Researcher: The target is the ribonuclease VapC from Nitrosomonas: MTQYLLDTCILIDYFRGNKQAAQFLENLEEPPFLSALTVAELYAGVRNGKERTLLDNLVRLFPVIPLNDEMAVKGGLYRRQYGKSHGVGIVDTLLAATAEQKNLILATCNVKHFPMIENVHCPY

The starting nanobody, numbered sequentially along the chain like the target, is: QVQLQESGGGLVQAGGSLRLSCVASGRSLDRYVMVWFRQAPGKERKFVAAILAKFTSYAESVKGRFTISRDNAKNTVHLQMNSLKPEDTAVYYCHSQRIFGVEDYWGKGTQVTVSS

Structure prediction before any mutation:
């Protein structure tokens, strides 16, 4: 069974009506994982209490992977190695470390931000 | 333009079962998060269960006893409630939502009463 870790962009695209994101998520056989970092990014974009409630209901549907010490170390070292590469920030490297530790395929719109791992998928 | 109508509530003895239905009219809900909430008298509305596509989530207090399901052909969401307890007594509301949009809809609710 293919198991995915979702980057924030996929979920945002889905809820903004992107048909390709919808097709990708709706065809999955198992619920994809979210990083706690993705959850934080989603909540950072909330503008009012109604959006907060809707996001709460959404996030409950997906298993969330917490950040642990091993992920933090590896993400930091990836940031050091790739940090001056254009477009690679600490959130990207922590997400990569998470996908790698959990043996998940990272689904993202920004494949170029993830040179440090090979199991990356751009679904559209 | 979406109207949600709940049905299946009623009076049941503790340990019993009920099946709630929520029928949507107006638009297909295949890309909506469908949620059941409940509200006991004098209490705030509380999350019970949610479904989006194949994905489901449950409040801890109902996990293992309640099952949410969706029949897209009939534009209907169900809540199968087993091993009912008096603390499950509440008005149950069906809710549909589209995240990052403005559309959300509520049903009028159906009463569930669980006697000892």
């Amino acid at each position: 069974m293919t198991q995915y870790l979702l980057d924030t962009c996929i979920l945002i695209d889905y809820f903004r009506g992107n048909k390709q994101a919808a097709q990708f998520l709706e065809n999955l056989e198992e619920p994809p994982f979210l990083s706690a970092l993705t959850v934080a990014e989603l909540y950072a974009g909330v503008r009012n209490g109604k959006e907060r409630t809707l996001l709460d209901n959404l996030v409950r549907l997906f298993p969330v992977i917490p950040l642990n010490d091993e992920m933090a170390v590896k993400g930091g070292l990836y940031r050091r190695q790739y940090g001056k590469s254009h477009g690679v920030g600490i959130v990207d490297t922590l997400l990569a470390a998470t996908a790698e530790q959990k043996n998940l395929i990272l689904a993202t719109c920004n494949v170029k931000h993830f040179p440090m791992i090979e199991n990356v998928h751009c679904p559209y | 333009q979406v109207q949600l109508q709940e049905s299946g509530g009623g009076l049941v003895q503790a340990g019993g079962s009920l099946r709630l239905s929520c029928v949507a009219s107006g638009r297909s809900l295949d890309r909506y998060v469908m949620v059941w909430f409940r509200q006991a008298p004098g209490k705030e509305r509380k999350f019970v269960a949610a479904i989006l596509a194949k994905f489901t989530s449950y409040a801890e207090s109902v996990k293992g006893r309640f099952t949410i399901s969706r029949d897209n052909a009939k534009n209907t969401v169900h809540l199968q409630m087993n091993s009912l307890k008096p603390e499950d007594t509440a008005v149950y509301y069906c809710h549909s939502q589209r995240i990052f949009g403005v559309e959300d809809y509520w049903g009028k609710g159906t009463q569930v009463t669980v006697s000892s």

Modeller: All structures and binding effects here are computed rather than measured, and could be mistaken.

Researcher: Is the nanobody predicted to bind worse after Ile99→Pro in CDR3?

Modeller: No, it is predicted to bind far better, and becomes the incumbent. Proline keeps isoleucine's contacts with target Phe15 and Leu58 but gives up Leu54. Elsewhere, binder Ala50 reaches target Leu61, binder Leu52 reaches Phe15, and binder Lys54 forms a salt bridge with Glu29. Proline restricts the backbone, so it may hold the loop in a shape that seats its neighbours well.

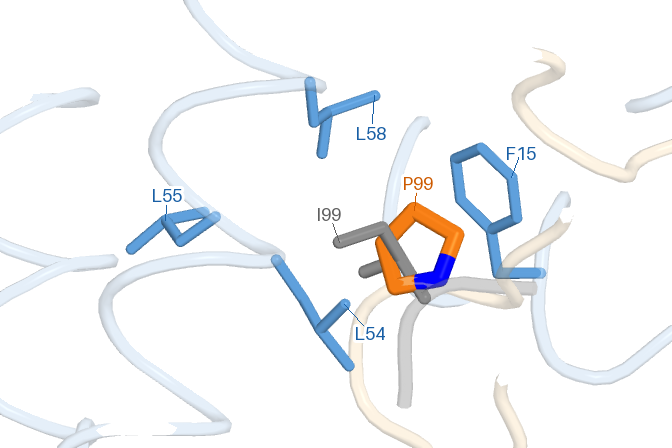
Ile99→Pro beside target Phe15, Leu54, Leu55 and Leu58, with the old side chain gray, the new one orange and target residues blue. These views use one predicted model apiece and draw its polar contacts as dashes; the text counts only contacts that most of the models share.

Researcher: Would Val33→Pro + Ala53→Leu + Phe100→His, one in each CDR, likely compromise the hold on the target?

Modeller: Yes, the predicted hold is far weaker. In the incumbent, Phe100 sits in a hydrophobic pocket formed by target Leu11, Ile12, Phe15, Leu42 and Leu58, whereas the more polar histidine touches only Phe15 and Arg16. Pro33 trades target Phe15 and Leu61 for Leu54, and Leu53 adds Leu25. Vacating the pocket is a plausible cost, though no replacement is isolated.

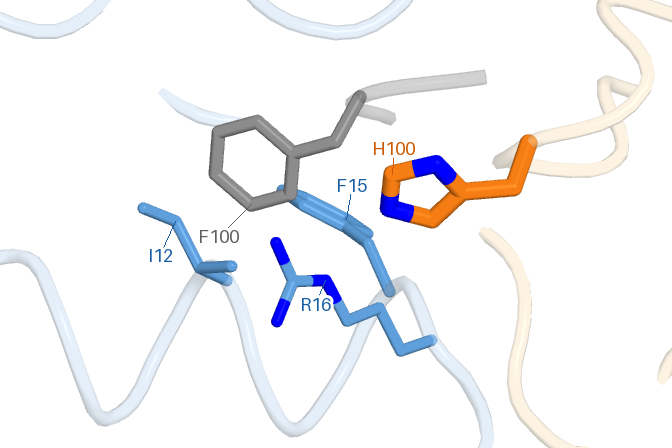
Phe100→His near target Ile12, Phe15 and Arg16, with the old binder laid onto the new pose.

Researcher: Does Phe55→Gln + Ser57→Thr + Phe100→Leu lose or gain predicted affinity?

Modeller: It loses a great deal in the prediction. Phe55, in CDR2, lies against target Leu28, Glu30, Pro31, Pro32 and Phe62, while glutamine meets only Pro31 and Leu61. Thr57 preserves serine's hydrogen bond to the target's Arg60 backbone, but Leu100 retains only Ile12 and Phe15 of the pocket. Removing two aromatic rings probably leaves too much hydrophobic surface uncovered.

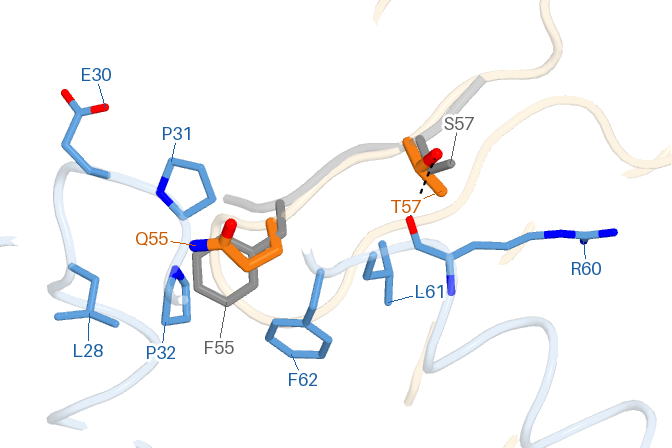
Phe55→Gln + Ser57→Thr with target Leu28, Pro31, Pro32, Arg60, Leu61 and Phe62.

Researcher: Is Val33→Phe + Ile51→Met + Ser57→Trp expected to bind worse than the incumbent?

Modeller: Yes, far worse is the prediction, and no reliable bound structure emerges. Val33 and Ser57 both rest on target Leu61, which Ile51 only grazes. Two large rings might crowd that spot, but there are no new contacts to check this against.

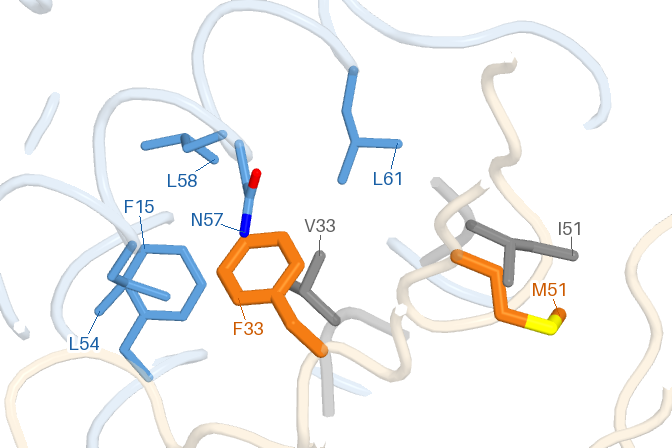
Val33→Phe + Ile51→Met near target Phe15, Leu58 and Leu61.

Researcher: Would Leu52→Ala + Lys54→His + Gln97→Met likely loosen the grip?

Modeller: Yes, the modelled grip is much weaker, and the placement is uncertain. Leu52 covers target Tyr14, Phe15 and Leu61, Lys54 pairs with Glu29, and Gln97 in CDR3 hydrogen-bonds to target Asn57 and the Leu54 backbone. The replacements remove bulk, charge and a polar amide together, so any of them could matter.

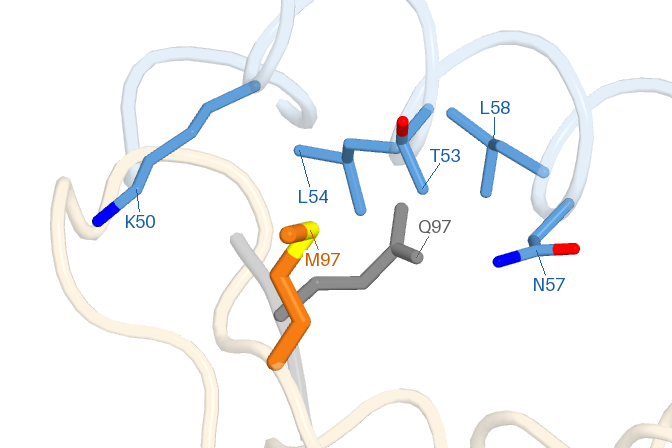
Gln97→Met beside target Leu54, Asn57 and Leu58.

Researcher: Does Phe55→Trp alone gain or lose computed affinity?

Modeller: It loses computed affinity. Tryptophan keeps target Pro31, Pro32 and Phe62 and adds Leu25, but leaves Leu28 and Glu30. The larger ring seems to shift across the patch without covering more of it in this design.

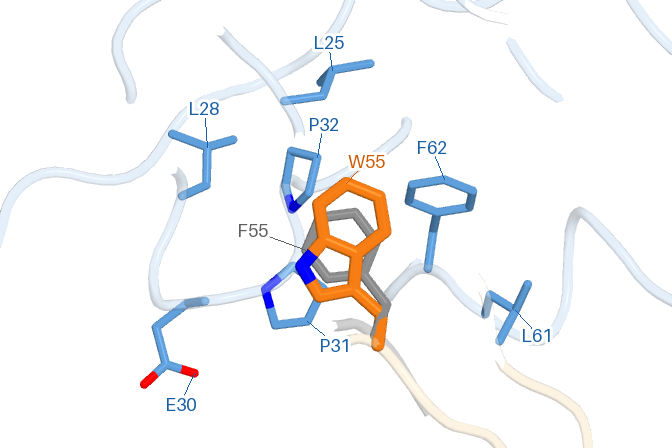
Phe55→Trp among target Leu25, Leu28, Glu30, Pro31, Pro32 and Phe62.

Researcher: Is predicted binding worse after Leu52→Phe + Arg98→Pro + Pro99→Ile?

Modeller: Yes, predicted binding is far worse, with no trustworthy arrangement of the complex. Arg98 hydrogen-bonds to the backbone of target Phe15, and proline cannot donate such a bond. The design also undoes Pro99 and enlarges the residue facing target Tyr14, Phe15 and Leu61, so the causes cannot be separated.

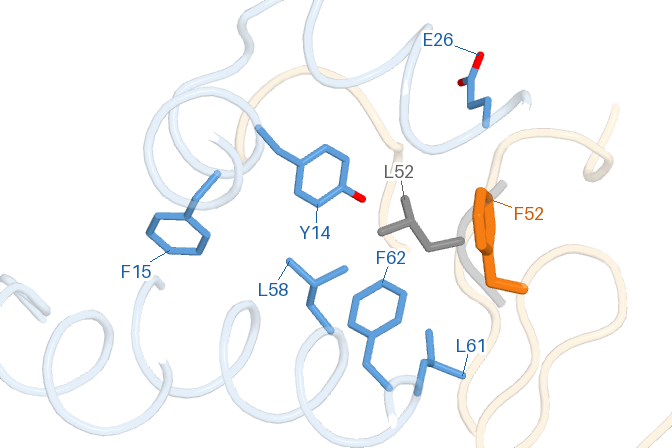
Leu52→Phe near target Tyr14, Phe15, Leu61 and Phe62.

Researcher: Would Phe100→Trp likely compromise the hold?

Modeller: Yes, the hold is expected to weaken. Tryptophan leaves target Leu11, Ile12, Leu42 and Leu58 and lies along Tyr14, Phe15, Arg16 and Gly17. The double ring appears too large for the pocket and settles outside it.

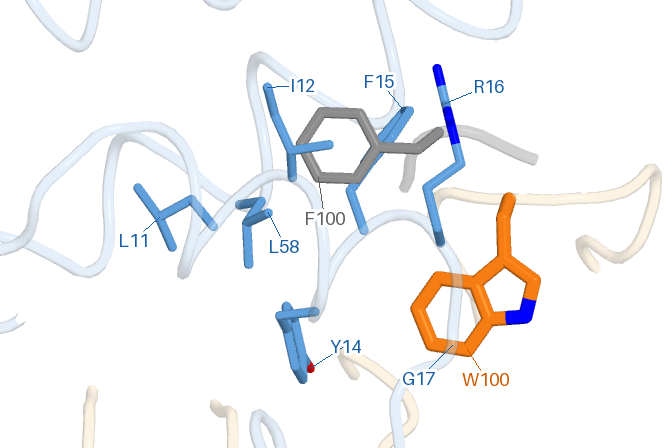
Phe100→Trp with target Leu11, Ile12, Tyr14, Phe15, Arg16 and Gly17.

Researcher: Does Phe100→Tyr lose or gain affinity in the model?

Modeller: It loses modelled affinity. Tyrosine makes no stable contact with the target, and binder Ala50 comes off target Leu61. The only addition is a hydroxyl, which is probably costly to bury among hydrophobic side chains.

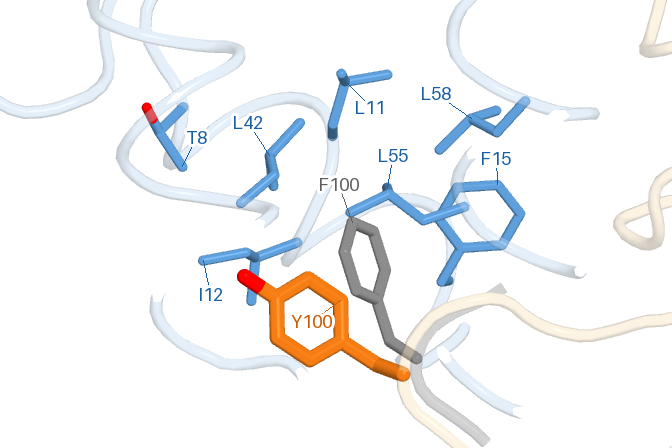
Phe100→Tyr by target Leu11, Ile12, Phe15, Leu42 and Leu58.

Researcher: Is the nanobody expected to bind worse after Phe100→Met?

Modeller: Yes, the prediction is weaker binding. Of the pocket residues, methionine touches only Phe15. Binder Val102 picks up target Lys50 and Glu51, but Leu52 and Arg98 lose their links to target Phe15. Hydrophobicity alone seems insufficient here without the phenyl ring's flat, rigid shape.

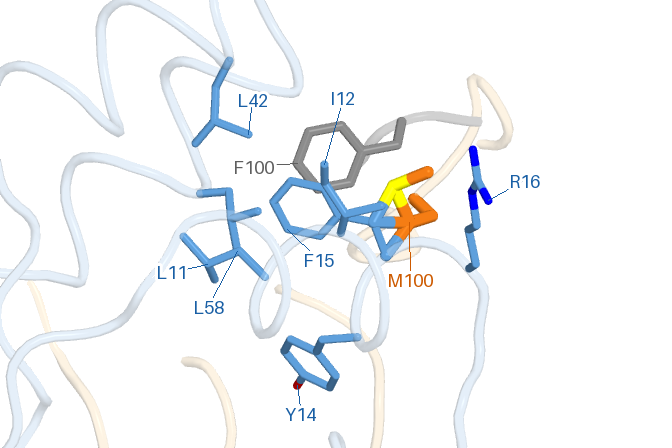
Phe100→Met near target Leu11, Ile12, Phe15, Leu42 and Leu58.

Researcher: Would Pro99→Ser likely weaken the hold?

Modeller: Yes, the predicted loss is large. Serine keeps target Phe15 but not Leu58, and the other loops shift. Binder Arg31 leaves target Tyr14 for a salt bridge with Glu26, Val33 moves from Leu61 to Leu58, and Leu52 loses Phe15. That spread fits the idea that proline organizes the interface.

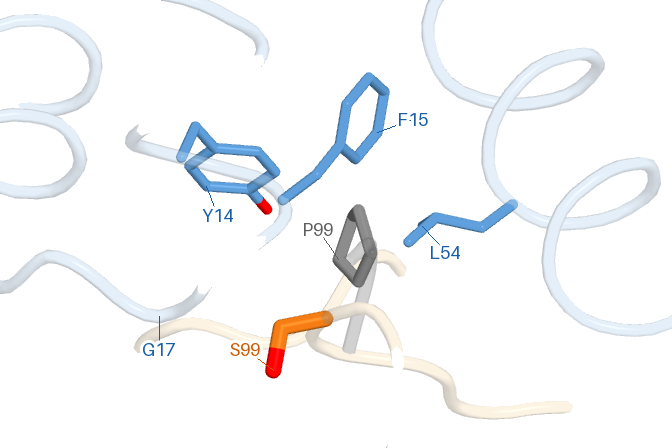
Pro99→Ser near target Tyr14, Phe15 and Leu54, with the old binder laid onto the new pose.

Researcher: Does Gln97→Ala gain or lose predicted affinity?

Modeller: It loses heavily in the model. Alanine still touches target Leu54, but cannot hydrogen-bond to that residue's backbone or to Asn57. The salt bridge from binder Lys54 to target Glu29 also goes. Glutamine's amide likely fastens CDR3 to this target helix.

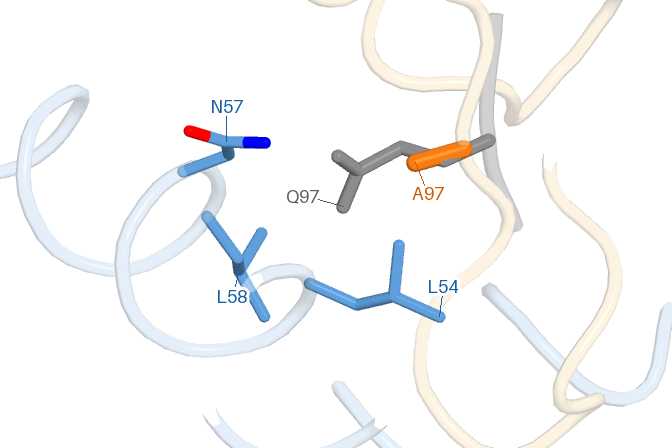
Gln97→Ala beside target Leu54, Asn57 and Leu58.

Researcher: Is Ala53→Ile, in CDR2, predicted to bind worse than the incumbent?

Modeller: No, it is predicted to bind better, and joins Pro99 in the new incumbent. Alanine touches only target Glu26, while isoleucine also reaches Tyr14 and Leu25, probably filling spare hydrophobic space. Binder Arg31 gains a hydrogen bond to the Tyr14 backbone, and binder Lys54 exchanges its salt bridge for a hydrogen bond to the target's Leu28 backbone.

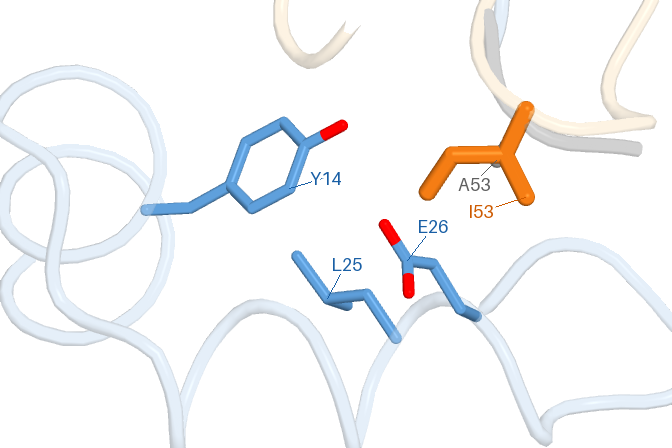
Ala53→Ile with target Tyr14, Leu25 and Glu26.

Researcher: Would Leu52→Arg + Ser57→Thr + His95→Arg likely compromise the hold?

Modeller: Yes, the computed hold is far poorer, and the binder has no dependable placement. Leu52 faces hydrophobic target residues, Ser57 bonds to the Arg60 backbone, and His95 only brushes target Leu54 and Asn57. Burying arginine's charge could be expensive, but that remains a guess.

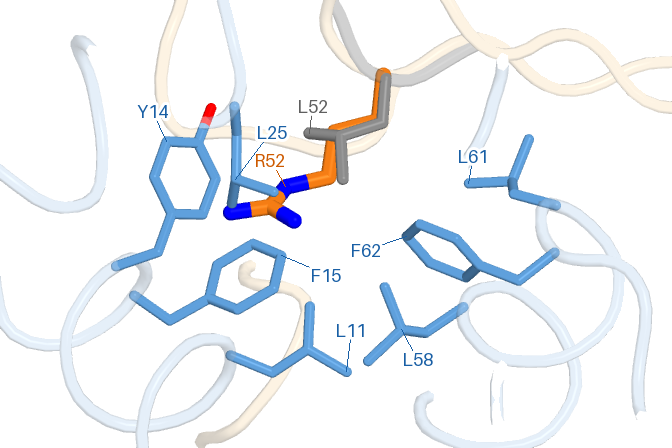
Leu52→Arg near target Tyr14, Phe15 and Leu61, with the variant laid onto the earlier design's pose.

Researcher: Does Phe55→Lys + Pro99→Leu + Gly101→Ser lose or gain expected affinity?

Modeller: The expected loss is large, again without a credible bound structure. Lysine replaces the ring on target Pro31, Pro32 and Phe62, and leucine removes proline's restraint beside Phe15 and Leu58. Gly101 hardly meets the target, though serine could alter the loop. Their separate effects are unknown.

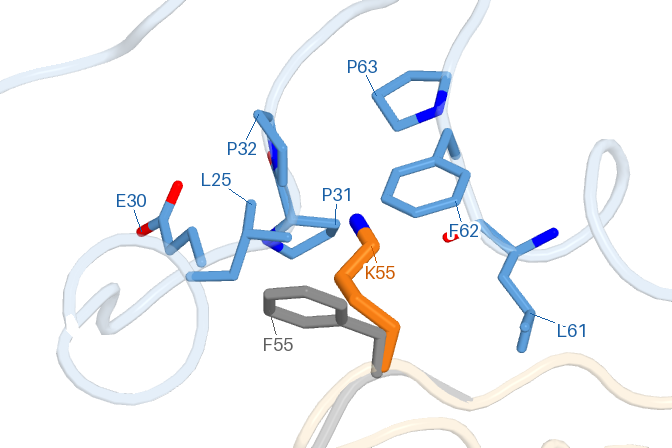
Phe55→Lys near target Pro31, Pro32 and Phe62, with the variant laid onto the earlier design's pose.

Researcher: Is predicted binding worse after Asp104→Glu in CDR3?

Modeller: No, predicted binding is about the same, so the incumbent stays. Both acids lie against target Lys50 and Leu54 and form a salt bridge with Lys50. The flexible lysine presumably accommodates either length.

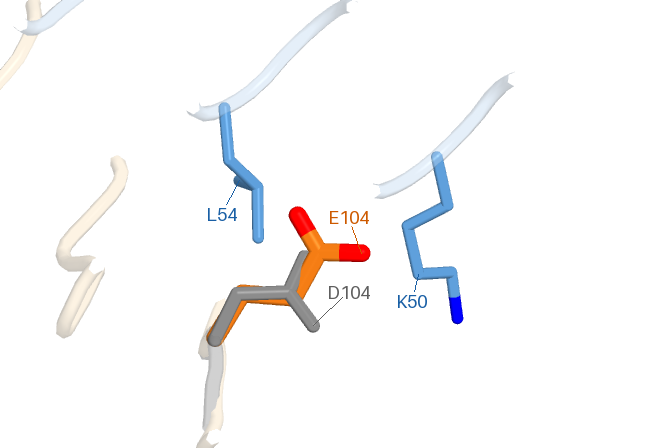
Asp104→Glu beside target Lys50 and Leu54.

Researcher: Would Pro99→Ile, restoring the starting residue, likely loosen the grip?

Modeller: Yes, the modelled grip is far weaker. Both residues touch target Phe15 and Leu58, so their own contacts don't explain it. However, binder Phe100 loses target Leu58, and Arg31 loses its bond to the Tyr14 backbone. This again suggests that proline works through loop shape.

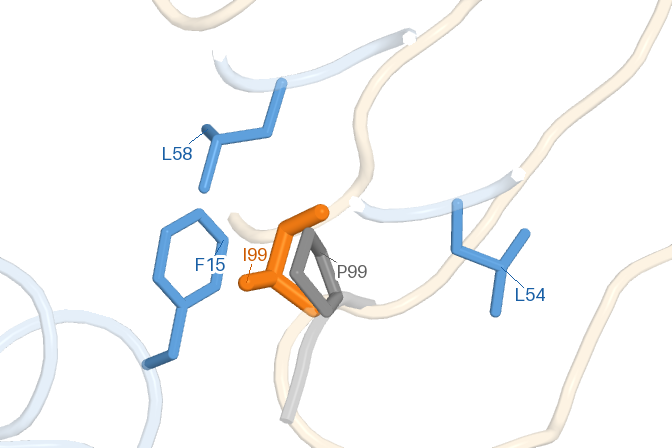
Pro99→Ile with target Phe15, Leu54 and Leu58.

Researcher: Does Phe55→Trp + Gly101→Val + Asp104→Glu gain or lose predicted affinity?

Modeller: It gains predicted affinity, and all three replacements enter the incumbent. Tryptophan now keeps all of phenylalanine's partners and adds target Leu25. Val101 reaches target Arg16, Glu104 maintains the bridge to Lys50, and Phe100 adds contacts with target Leu11 and Leu55. Trp55 alone fared worse before Ile53 was present, and Glu104 alone made little difference. The gain may come from Val101 or from the combination, but nothing isolates it.

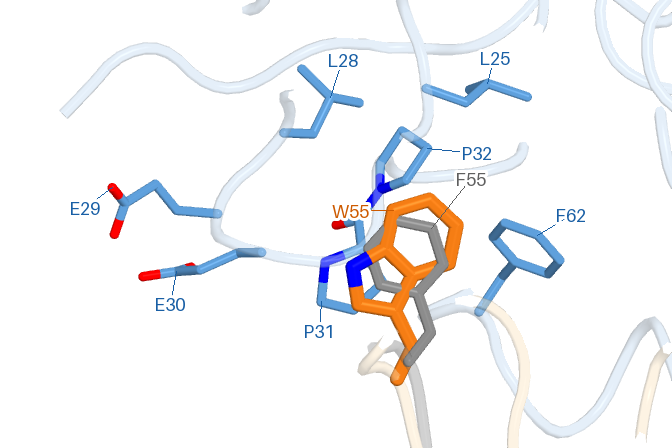
Phe55→Trp among target Leu25, Leu28, Glu30, Pro31, Pro32 and Phe62.

Researcher: Is the nanobody expected to bind worse after Leu52→Met?

Modeller: No, it is expected to bind about the same, and Leu52 stays. Methionine keeps target Tyr14 and Phe15 and extends to Leu61 and Phe62. The extra contacts bring no clear benefit, perhaps because a more flexible chain costs more to hold still.

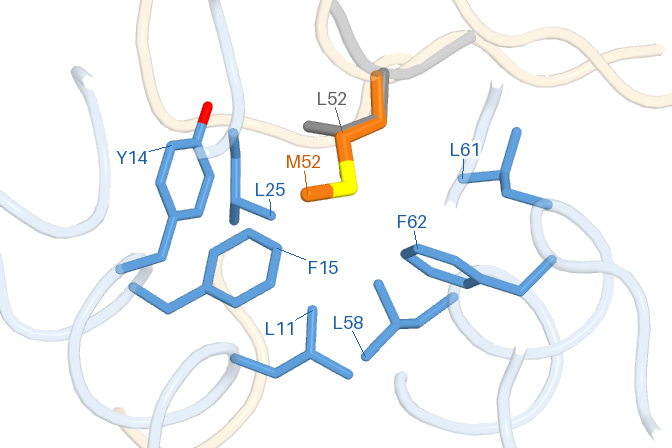
Leu52→Met near target Tyr14, Phe15, Leu61 and Phe62.

Researcher: Which design comes out best overall?

Modeller: It carries Ala53→Ile + Phe55→Trp + Ile99→Pro + Gly101→Val + Asp104→Glu. It is predicted to bind far better than the start, with a confidently modelled interface. Its sequence is: QVQLQESGGGLVQAGGSLRLSCVASGRSLDRYVMVWFRQAPGKERKFVAAILIKWTSYAESVKGRFTISRDNAKNTVHLQMNSLKPEDTAVYYCHSQRPFVVEEYWGKGTQVTVSS

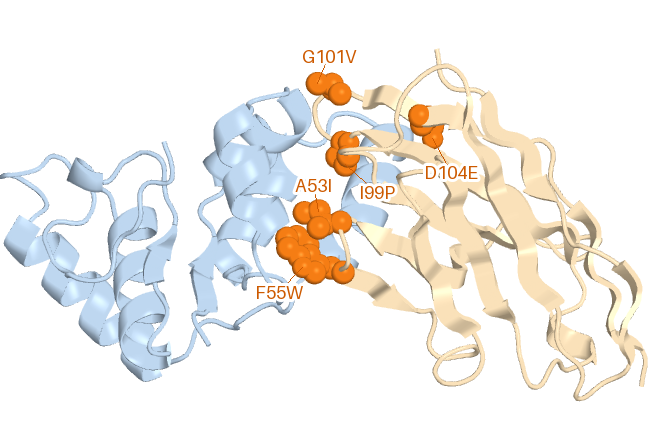
The whole final complex, with the target pale blue, the binder pale orange and side chains that differ from the start as orange spheres.

Researcher: What does this target want from a binder?

Modeller: The predictions favor close-fitting hydrophobic side chains around target Phe15, backed by polar anchors. In CDR3, they favor proline at 99 and phenylalanine at 100, which fills the pocket of target Leu11, Ile12, Phe15, Leu42, Leu55 and Leu58. Gln97 supplies hydrogen bonds to target Asn57 and the Leu54 backbone, and either acid at 104 pairs with target Lys50.

In CDR2, they favor leucine or methionine at 52, isoleucine at 53 against target Tyr14 and Leu25, and an aromatic ring at 55 over target Pro31, Pro32 and Phe62. Tryptophan there is favored only in the final combination, which includes Val101.

The predictions argue against replacing Pro99, removing Gln97's amide, or putting a larger, more polar or more flexible residue at 100. Charged residues at 52 or 55 and bulky rings at 33 and 57 also look unpromising, though that evidence comes only from combined replacements.